Researcher: A methionine lies amid the helices of this site, touched by two of the nanobody's loops. The target is the toxin-antitoxin system antitoxin component domain protein from Bifidobacteriaceae, possibly a single domain of it.

Target sequence: MSKSNKTNDMVHVAAIRKYLRTAEKFITNVNFDEFTQDEEKQYAVAHAIEQAGENVKKLSTSFRKNVNNVEWREIAGMRDCIVHNYEGIDLEILYFSVKQDSKKVIEILTEYIDKNKEFYNDDLVDFTRVNKPID

Starting nanobody: QVQLQESGGGLVQPGGSLRLSCAASGDIRSIIAGGWYRQSPGKQRELVATISPFLSGNHVYSVKGRFTISRENAKNAWYLQMNSLKPEDTGVYYCHALLRGGPSSWGQGTQVTVSS

This is the structural model for those sequences.
């Protein structure tokens, strides 16, 4: 398999990890009751999960097949749920998915990055360069 | 459309156990996450347990350690095992499915009553 396929996947892997870390950061010391009362954090976490899901959709099929202990389809589905039905977002599932499960996904992605370090660099997490809108 | 049907509720003494079942039918592929909520008298509906939308296998979240959620491999049924039940667990238990392209789906609810 060419190095360009791994380079392309790494862009999205790095972005997914960054967005999940961002979501975790927003709720690290925030219990669920506080989260339900903080609309700004609700939007921030939902946006981070939406962006993670956008990047999941751009991962190669080969990558998703080889890293099969993550529910890639369901993470992408959460993005679709958020985009099409924001006012119907289940805050409990959003909060607890981040609080309980994001850390494990981040660990899986970190292990992948560490095993493929030659394709990684800090520019991949510069969102002004990685996530610019496509005109 | 996804339809959900609960079963397994009832009256139980403190310290007892119940196993709730949720059967899903219809567009099963649209289910992102299955879970359980409850509504106790005088309180708002609250999450009890959910299947992880992020991780494969047996990764689940449960608010109380006495409660365990599990699922069928085909994602068309999931269960709530409730152990060491207390009077405070009394309430109506609803199964819940988070759906990819529309509002969540809810069951009709099953009553759980814990009383000596």
């Amino acid at each position: 398999m060419s190095k360009s396929n791994k380079t392309n996947d790494m862009v999205h892997v790095a972005a997914i990890r960054k967005y999940l870390r961002t979501a975790e950061k927003f709720i690290t010391n925030v219990n669920f009751d506080e989260f339900t009362q903080d609309e700004e954090k609700q939007y921030a976490v939902a946006h981070a999960i939406e962006q993670a899901g956008e990047n999941v959709k751009k991962l190669s099929t080969s990558f998703r097949k080889n890293v099969n202990n993550v529910e890639w389809r369901e993470i992408a589905g959460m993005r679709d749920c958020i985009v099409h039905n924001y006012e119907g977002i289940d805050l409990e599932i959003l909060y607890f998915s981040v609080k309980q499960d994001s850390k494990k996904v981040i660990e899986i992605l970190t292990e992948y990055i560490d095993k493929n370090k030659e394709f990684y660099n800090d520019d991949l997490v510069d969102f002004t360069r990685v996530n610019k809108p496509i005109d | 459309q996804v339809q959900l049907q609960e079963s397994g509720g009832g009256l139980v003494q403190p310290g007892g156990s119940l196993r709730l079942s949720c059967a899903a039918s219809g567009d099963i592929r649209s289910i992102i996450a299955g879970g359980w909520y409850r509504q106790s008298p005088g309180k708002q509906r609250e999450l009890v347990a959910t299947i992880s939308p992020f991780l494969s296998g047996n990764h689940v979240y449960s608010v109380k350690g006495r409660f365990t959620i599990s699922r069928e491999n085909a994602k068309n049924a999931w269960y709530l095992q409730m152990n060491s039940l207390k009077p405070e667990d009394t309430g109506v238990y609803y199964c819940h499915a988070l759906l990819r392209g529309g509002p969540s789906s809810w069951g009709q609810g099953t009553q759980v009553t814990v009383s000596s």

Modeller: That is the target's M78. Numbering runs sequentially along each chain, without an antibody scheme. All structures and outcomes here are computed, so they are plausible predictions that no measurement has confirmed. Each design is made from, and compared with, the best so far, called the template.

Researcher: The binder's F54, in CDR2, rests against the target's I75, M78, S97, D101, S102 and V105, and shares a backbone hydrogen bond with E71. What does F54T do?

Modeller: It ranks lower, so F54 stays. The variant cannot be placed reliably on the target. Threonine is probably too short and polar to fill the largely hydrophobic pocket that the ring occupies.

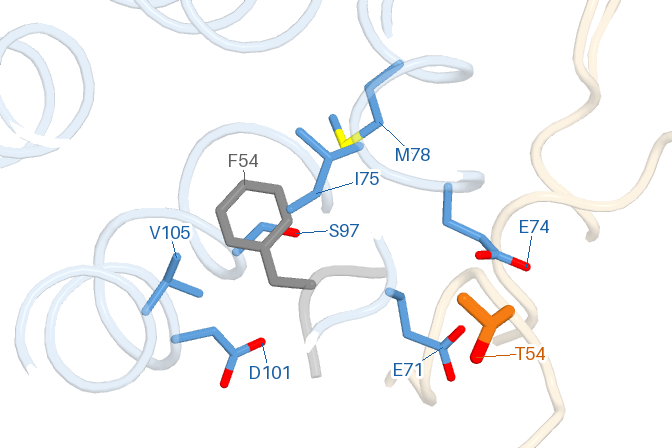
F54T laid onto the template's pose, with the old side chain gray, the new one orange, and target residues including I75, M78 and V105 blue. Dashes in these pictures mark polar contacts in a single prediction; the text goes by what most predictions agree on, which may be fewer bonds.

Researcher: Nearby, the binder's S56 touches the target's N69 and hydrogen bonds to the backbones of N68 and N69. How does S56Y fare?

Modeller: Predicted binding is weaker, and the template stands. No dependable binding position emerges. A bulky ring may be hard to accommodate so close to this target loop.

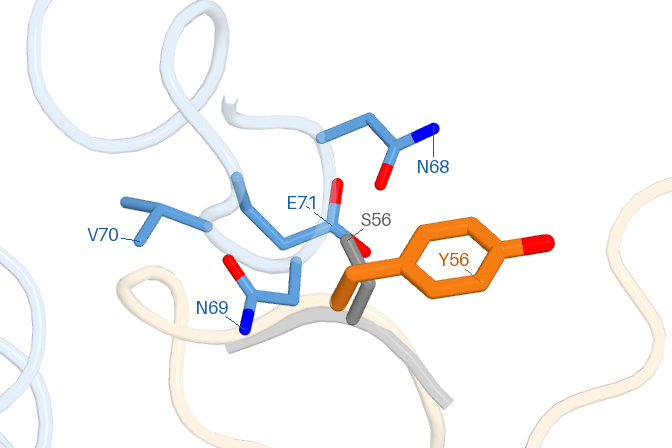
S56Y beside the target's N68, N69, V70 and E71.

Researcher: And S56P, replacing the same serine that bonds to that loop?

Modeller: That ranks far higher and becomes the template. The hydrogen bonds go, and the proline lies against the target's N69, V70 and E71. Its ring may hold CDR2 in a suitable turn while offering a compact contact surface. The gain comes even though the binder's R29 now sits near the target's R73, another positive charge.

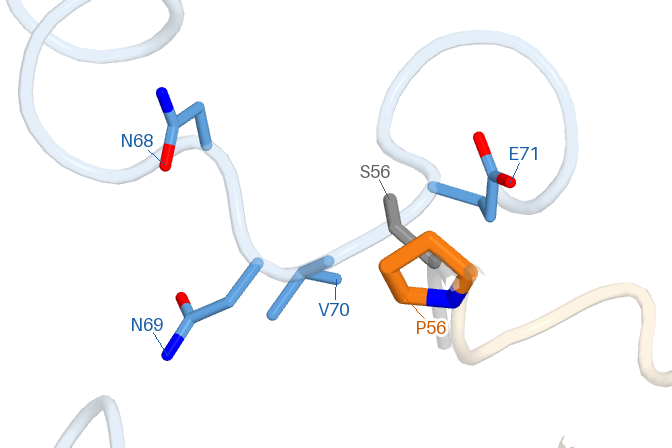
S56P with the target's loop from N68 to E71.

Researcher: What if P56L puts leucine where that proline meets the target's N69, V70 and E71?

Modeller: It is predicted to bind far worse, so P56 stays. Its placement is uncertain. Since both leucine and tyrosine lose here, proline's advantage probably lies in its compact, constrained shape more than in hydrophobicity.

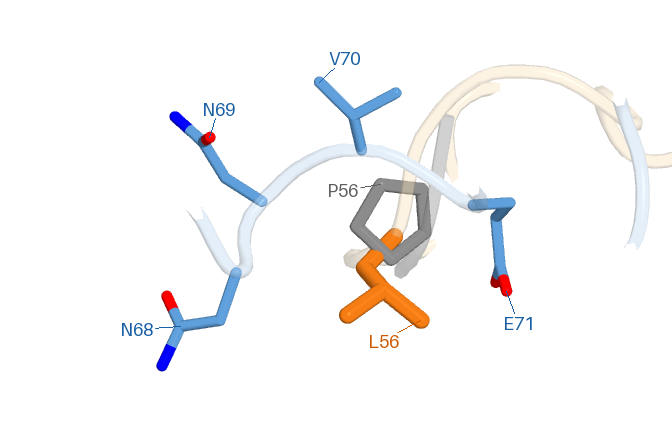
P56L next to the target's N69, V70 and E71.

Researcher: In CDR3, the binder's L98 contacts the target's C81 and I93. What comes of L98F?

Modeller: Predicted binding is greatly reduced, and leucine is kept. The ring retains both contacts and also reaches the target's M78, so the contacts alone do not explain the loss. A larger, flat side chain may fit awkwardly.

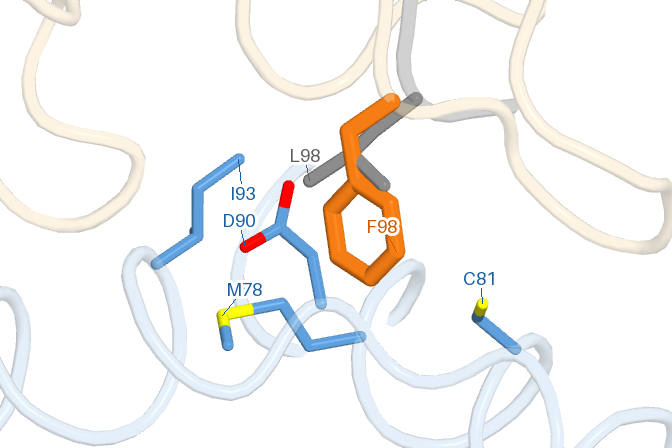
L98F among the target's M78, C81, D90 and I93.

Researcher: Back at the binder's F54, in the pocket lined by the target's I75, M78 and V105, what about F54G?

Modeller: The design ranks far lower and is dropped. The model finds no convincing arrangement for the pair. Glycine would leave the pocket empty and may loosen the loop. Together with threonine, it suggests that the pocket needs a large hydrophobic occupant.

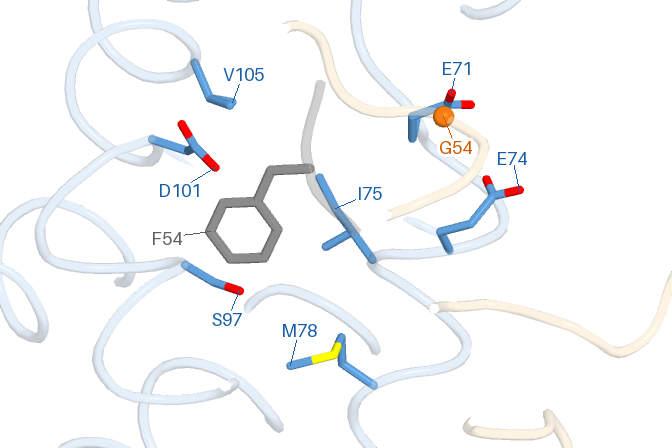
F54G laid onto the template's pose, with target residues including I75, M78, S97 and V105.

Researcher: How about L98S, replacing the binder's leucine against the target's C81 and I93?

Modeller: Predicted binding is much weaker, so L98 remains. Serine gives up both contacts for a hydrogen bond to the target's D90. Among other shifts, the binder's Y37 reaches the target's E92, and its I32 leaves the target's E74. A polar bond apparently cannot repay the lost nonpolar contact. With phenylalanine also losing, this spot seems to suit a medium-sized aliphatic side chain.

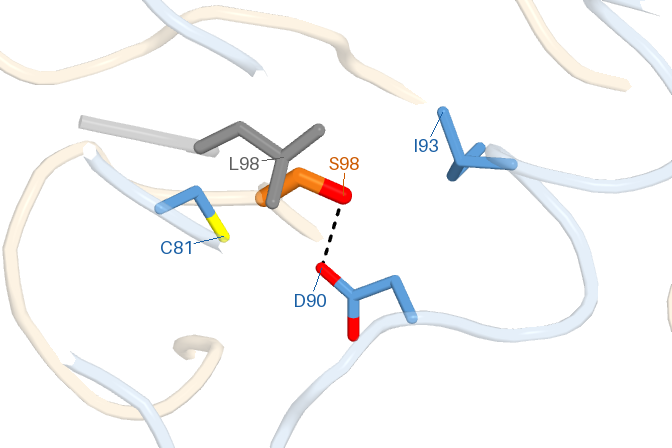
L98S with the target's C81, D90 and I93.

Researcher: The binder's L55, in CDR2, leans on the target's D101 and K104. What happens with L55N?

Modeller: It ranks far below the template and is set aside. Its contacts cannot be assigned with confidence. Although those target residues are charged, leucine probably covers their carbon stems, a job for which a polar amide is poorly suited.

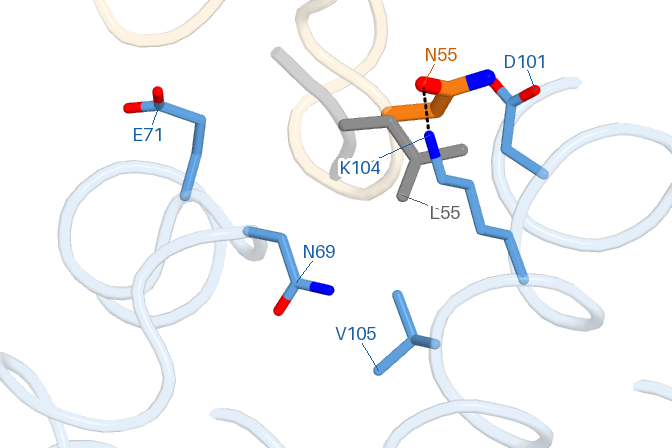
L55N near the target's D101, K104 and V105.

Researcher: The binder's G102, in CDR3, has no consistent contact with the target. What does G102Y give?

Modeller: Predicted binding is reduced, and glycine stays. Tyrosine makes no lasting contact either, so the interface offers no explanation. The loop may need backbone angles that glycine adopts more easily.

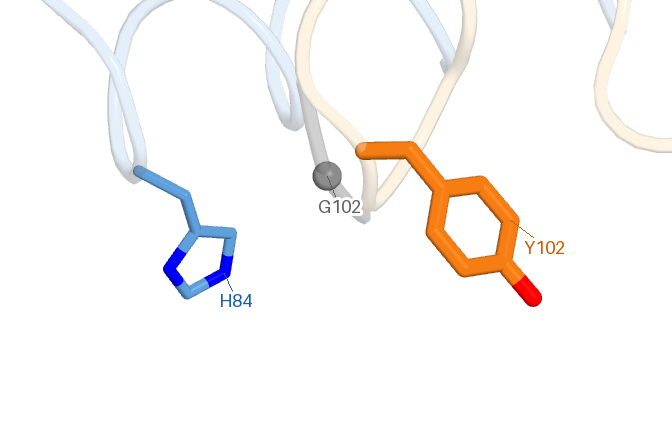
G102Y with the target's H84.

Researcher: And L55F, at the binder's leucine beside the target's D101 and K104?

Modeller: That is predicted to bind far worse, so L55 is retained. No well-defined complex results. With asparagine losing too, I infer that shape matters alongside hydrophobicity, and that a ring may crowd this part of the helix.

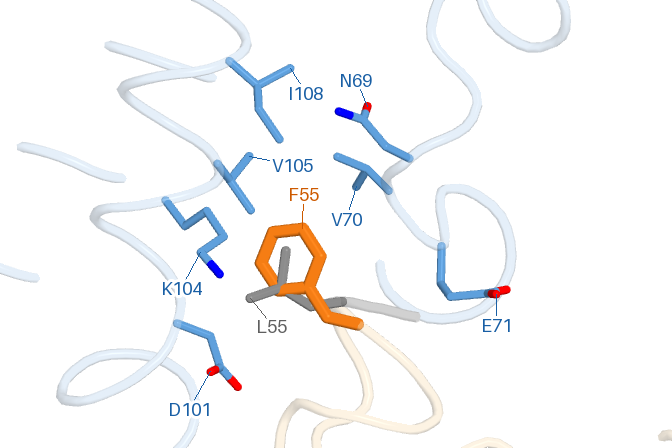
L55F with target residues including D101, K104, V105 and I108.

Researcher: In CDR1, the binder's I32 sits against the target's E74, G77 and M78. How does I32L compare?

Modeller: It ranks much lower, and isoleucine stays. Leucine keeps E74 and G77 but loses M78, while the binder's R100 comes away from the target's G77. The two side chains are isomers, so isoleucine's branch near the backbone probably sets the fit against this helix.

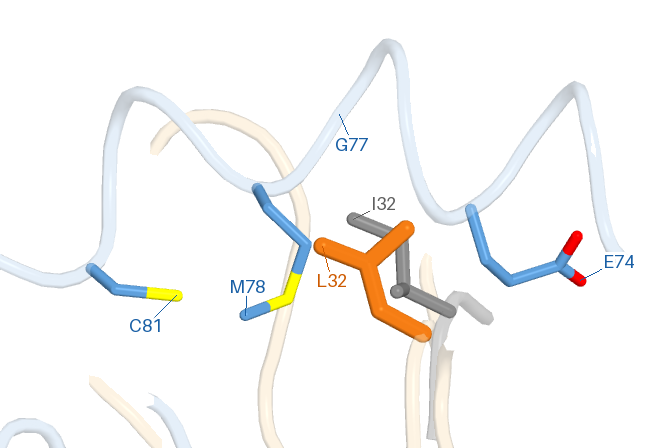
I32L against the target's E74, G77, M78 and C81.

Researcher: The binder's S52, in CDR2, hydrogen bonds to the target's D101. What is the result of S52P?

Modeller: Predicted binding is far weaker, and the replacement is discarded. Proline touches the target's F96, S97, Q100 and D101 but cannot donate that bond. The binder's A33 and Y37 gain contacts, while its I32 loses the target's M78 and its F54 loses the target's S102. The missing hydroxyl and an altered loop probably cost more than the added contacts return.

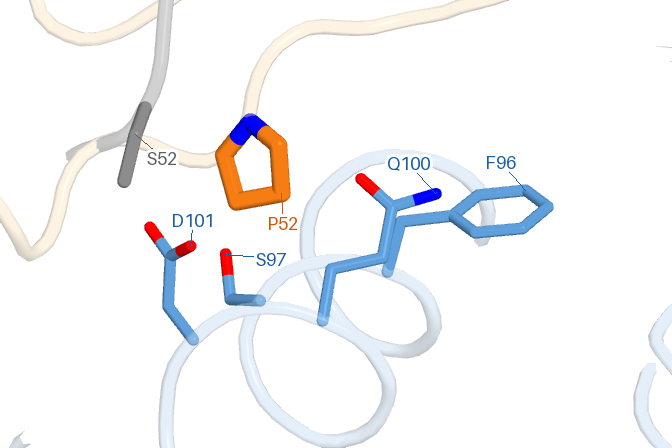
S52P beside the target's F96, S97, Q100 and D101.

Researcher: The binder's G34, in CDR1, makes no persistent target contact. What about G34P?

Modeller: Predicted binding is greatly improved, and this becomes the template, with P56 carried along. The new proline has no stable target contact either, but the interface shifts. The binder's I32 gains the target's C81, and its A33 and L47 reach the target's I93. Its R29 no longer brings a positive charge close to the target's R73. In exchange, the binder's V60 loses a backbone hydrogen bond to the target's Q100, and its Y61 leaves the target's F96. Proline probably acts indirectly, stiffening the end of CDR1 and positioning its neighbours.

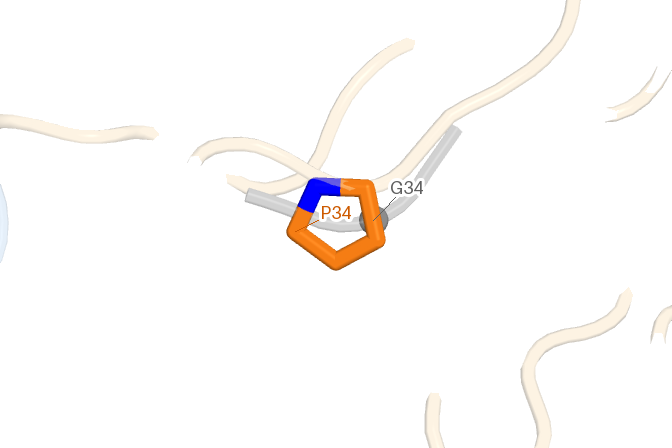
G34P in the binder, with no target residue close enough to be drawn.

Researcher: In this template the binder's N58, in CDR2, hydrogen bonds to the target's D101. How does N58R do?

Modeller: It ranks about the same, so N58 stays. Arginine forms a salt bridge with D101 instead. Either polar partner seems adequate, perhaps because the cost of ordering and desolvating arginine offsets the charge attraction.

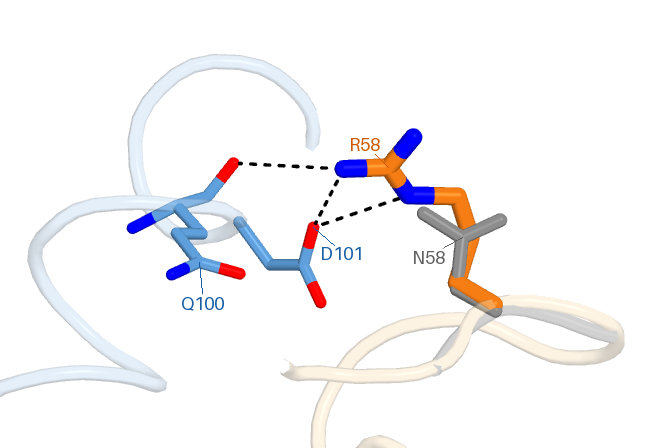
N58R with the target's Q100 and D101.

Researcher: The binder's R100, in CDR3, touches the target's G77, forms a salt bridge with D80, and hydrogen bonds to the backbone of R73, close to that residue's positive charge. What does R100S do?

Modeller: Predicted binding is essentially unchanged, and the template keeps R100. Serine only grazes the target's G77, D80 and C81. The binder's I32 and L98 both lose the target's C81, and I32 also loses the target's M78. Relief of charge repulsion may balance these losses, though the contacts do not settle it.

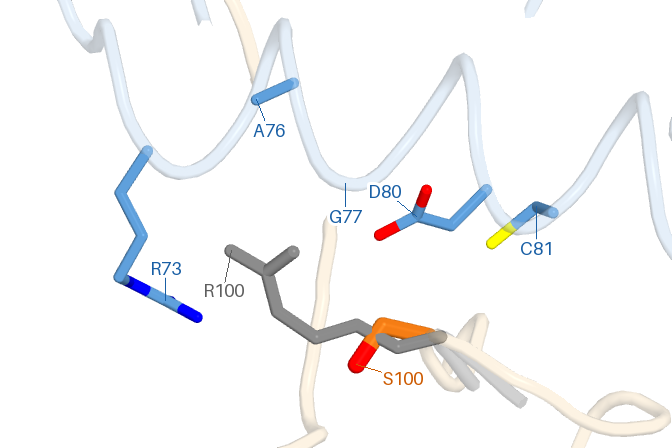
R100S near the target's R73, G77, D80 and C81.

Researcher: Which design is best overall?

Modeller: The one carrying S56P and G34P. It ranks far higher than the start, and its interface is predicted with confidence.

Final nanobody: QVQLQESGGGLVQPGGSLRLSCAASGDIRSIIAPGWYRQSPGKQRELVATISPFLPGNHVYSVKGRFTISRENAKNAWYLQMNSLKPEDTGVYYCHALLRGGPSSWGQGTQVTVSS

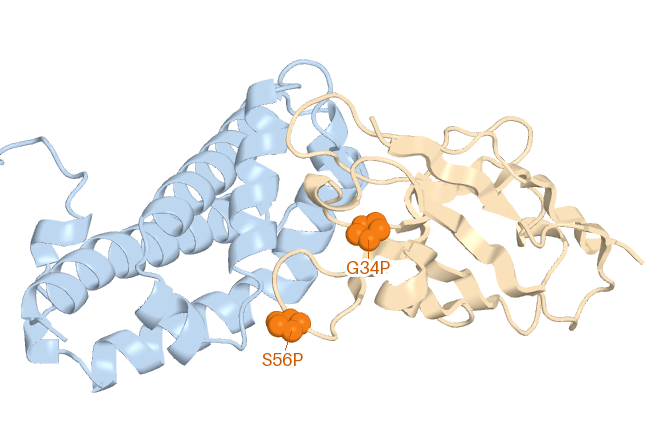
The whole final complex, with the target pale blue, the binder pale orange, and the G34P and S56P side chains as orange spheres.

Researcher: So what does this target want from a binder?

Modeller: The predictions favor closely fitted nonpolar side chains against its helices. The binder's F54 supplies a large ring near the target's I75 and V105, and its L55 covers the target's D101 and K104. Its I32 offers a beta-branched shape to the target's M78, and its L98 a medium aliphatic one to the target's C81 and I93.

They also favor a small hydrogen bond donor at binder position 52, facing the target's D101, and proline at binder positions 34 and 56, probably for backbone shape. There is more freedom at binder position 58, which takes asparagine or arginine, and at 100, which takes arginine or serine.

On the binder, the predictions argue against shrinking F54, making L55 or L98 polar or aromatic, swapping I32 for leucine, and placing bulky side chains at 56, tyrosine at 102 or proline at 52. Extra contacts alone are a poor guide to stronger predicted binding here.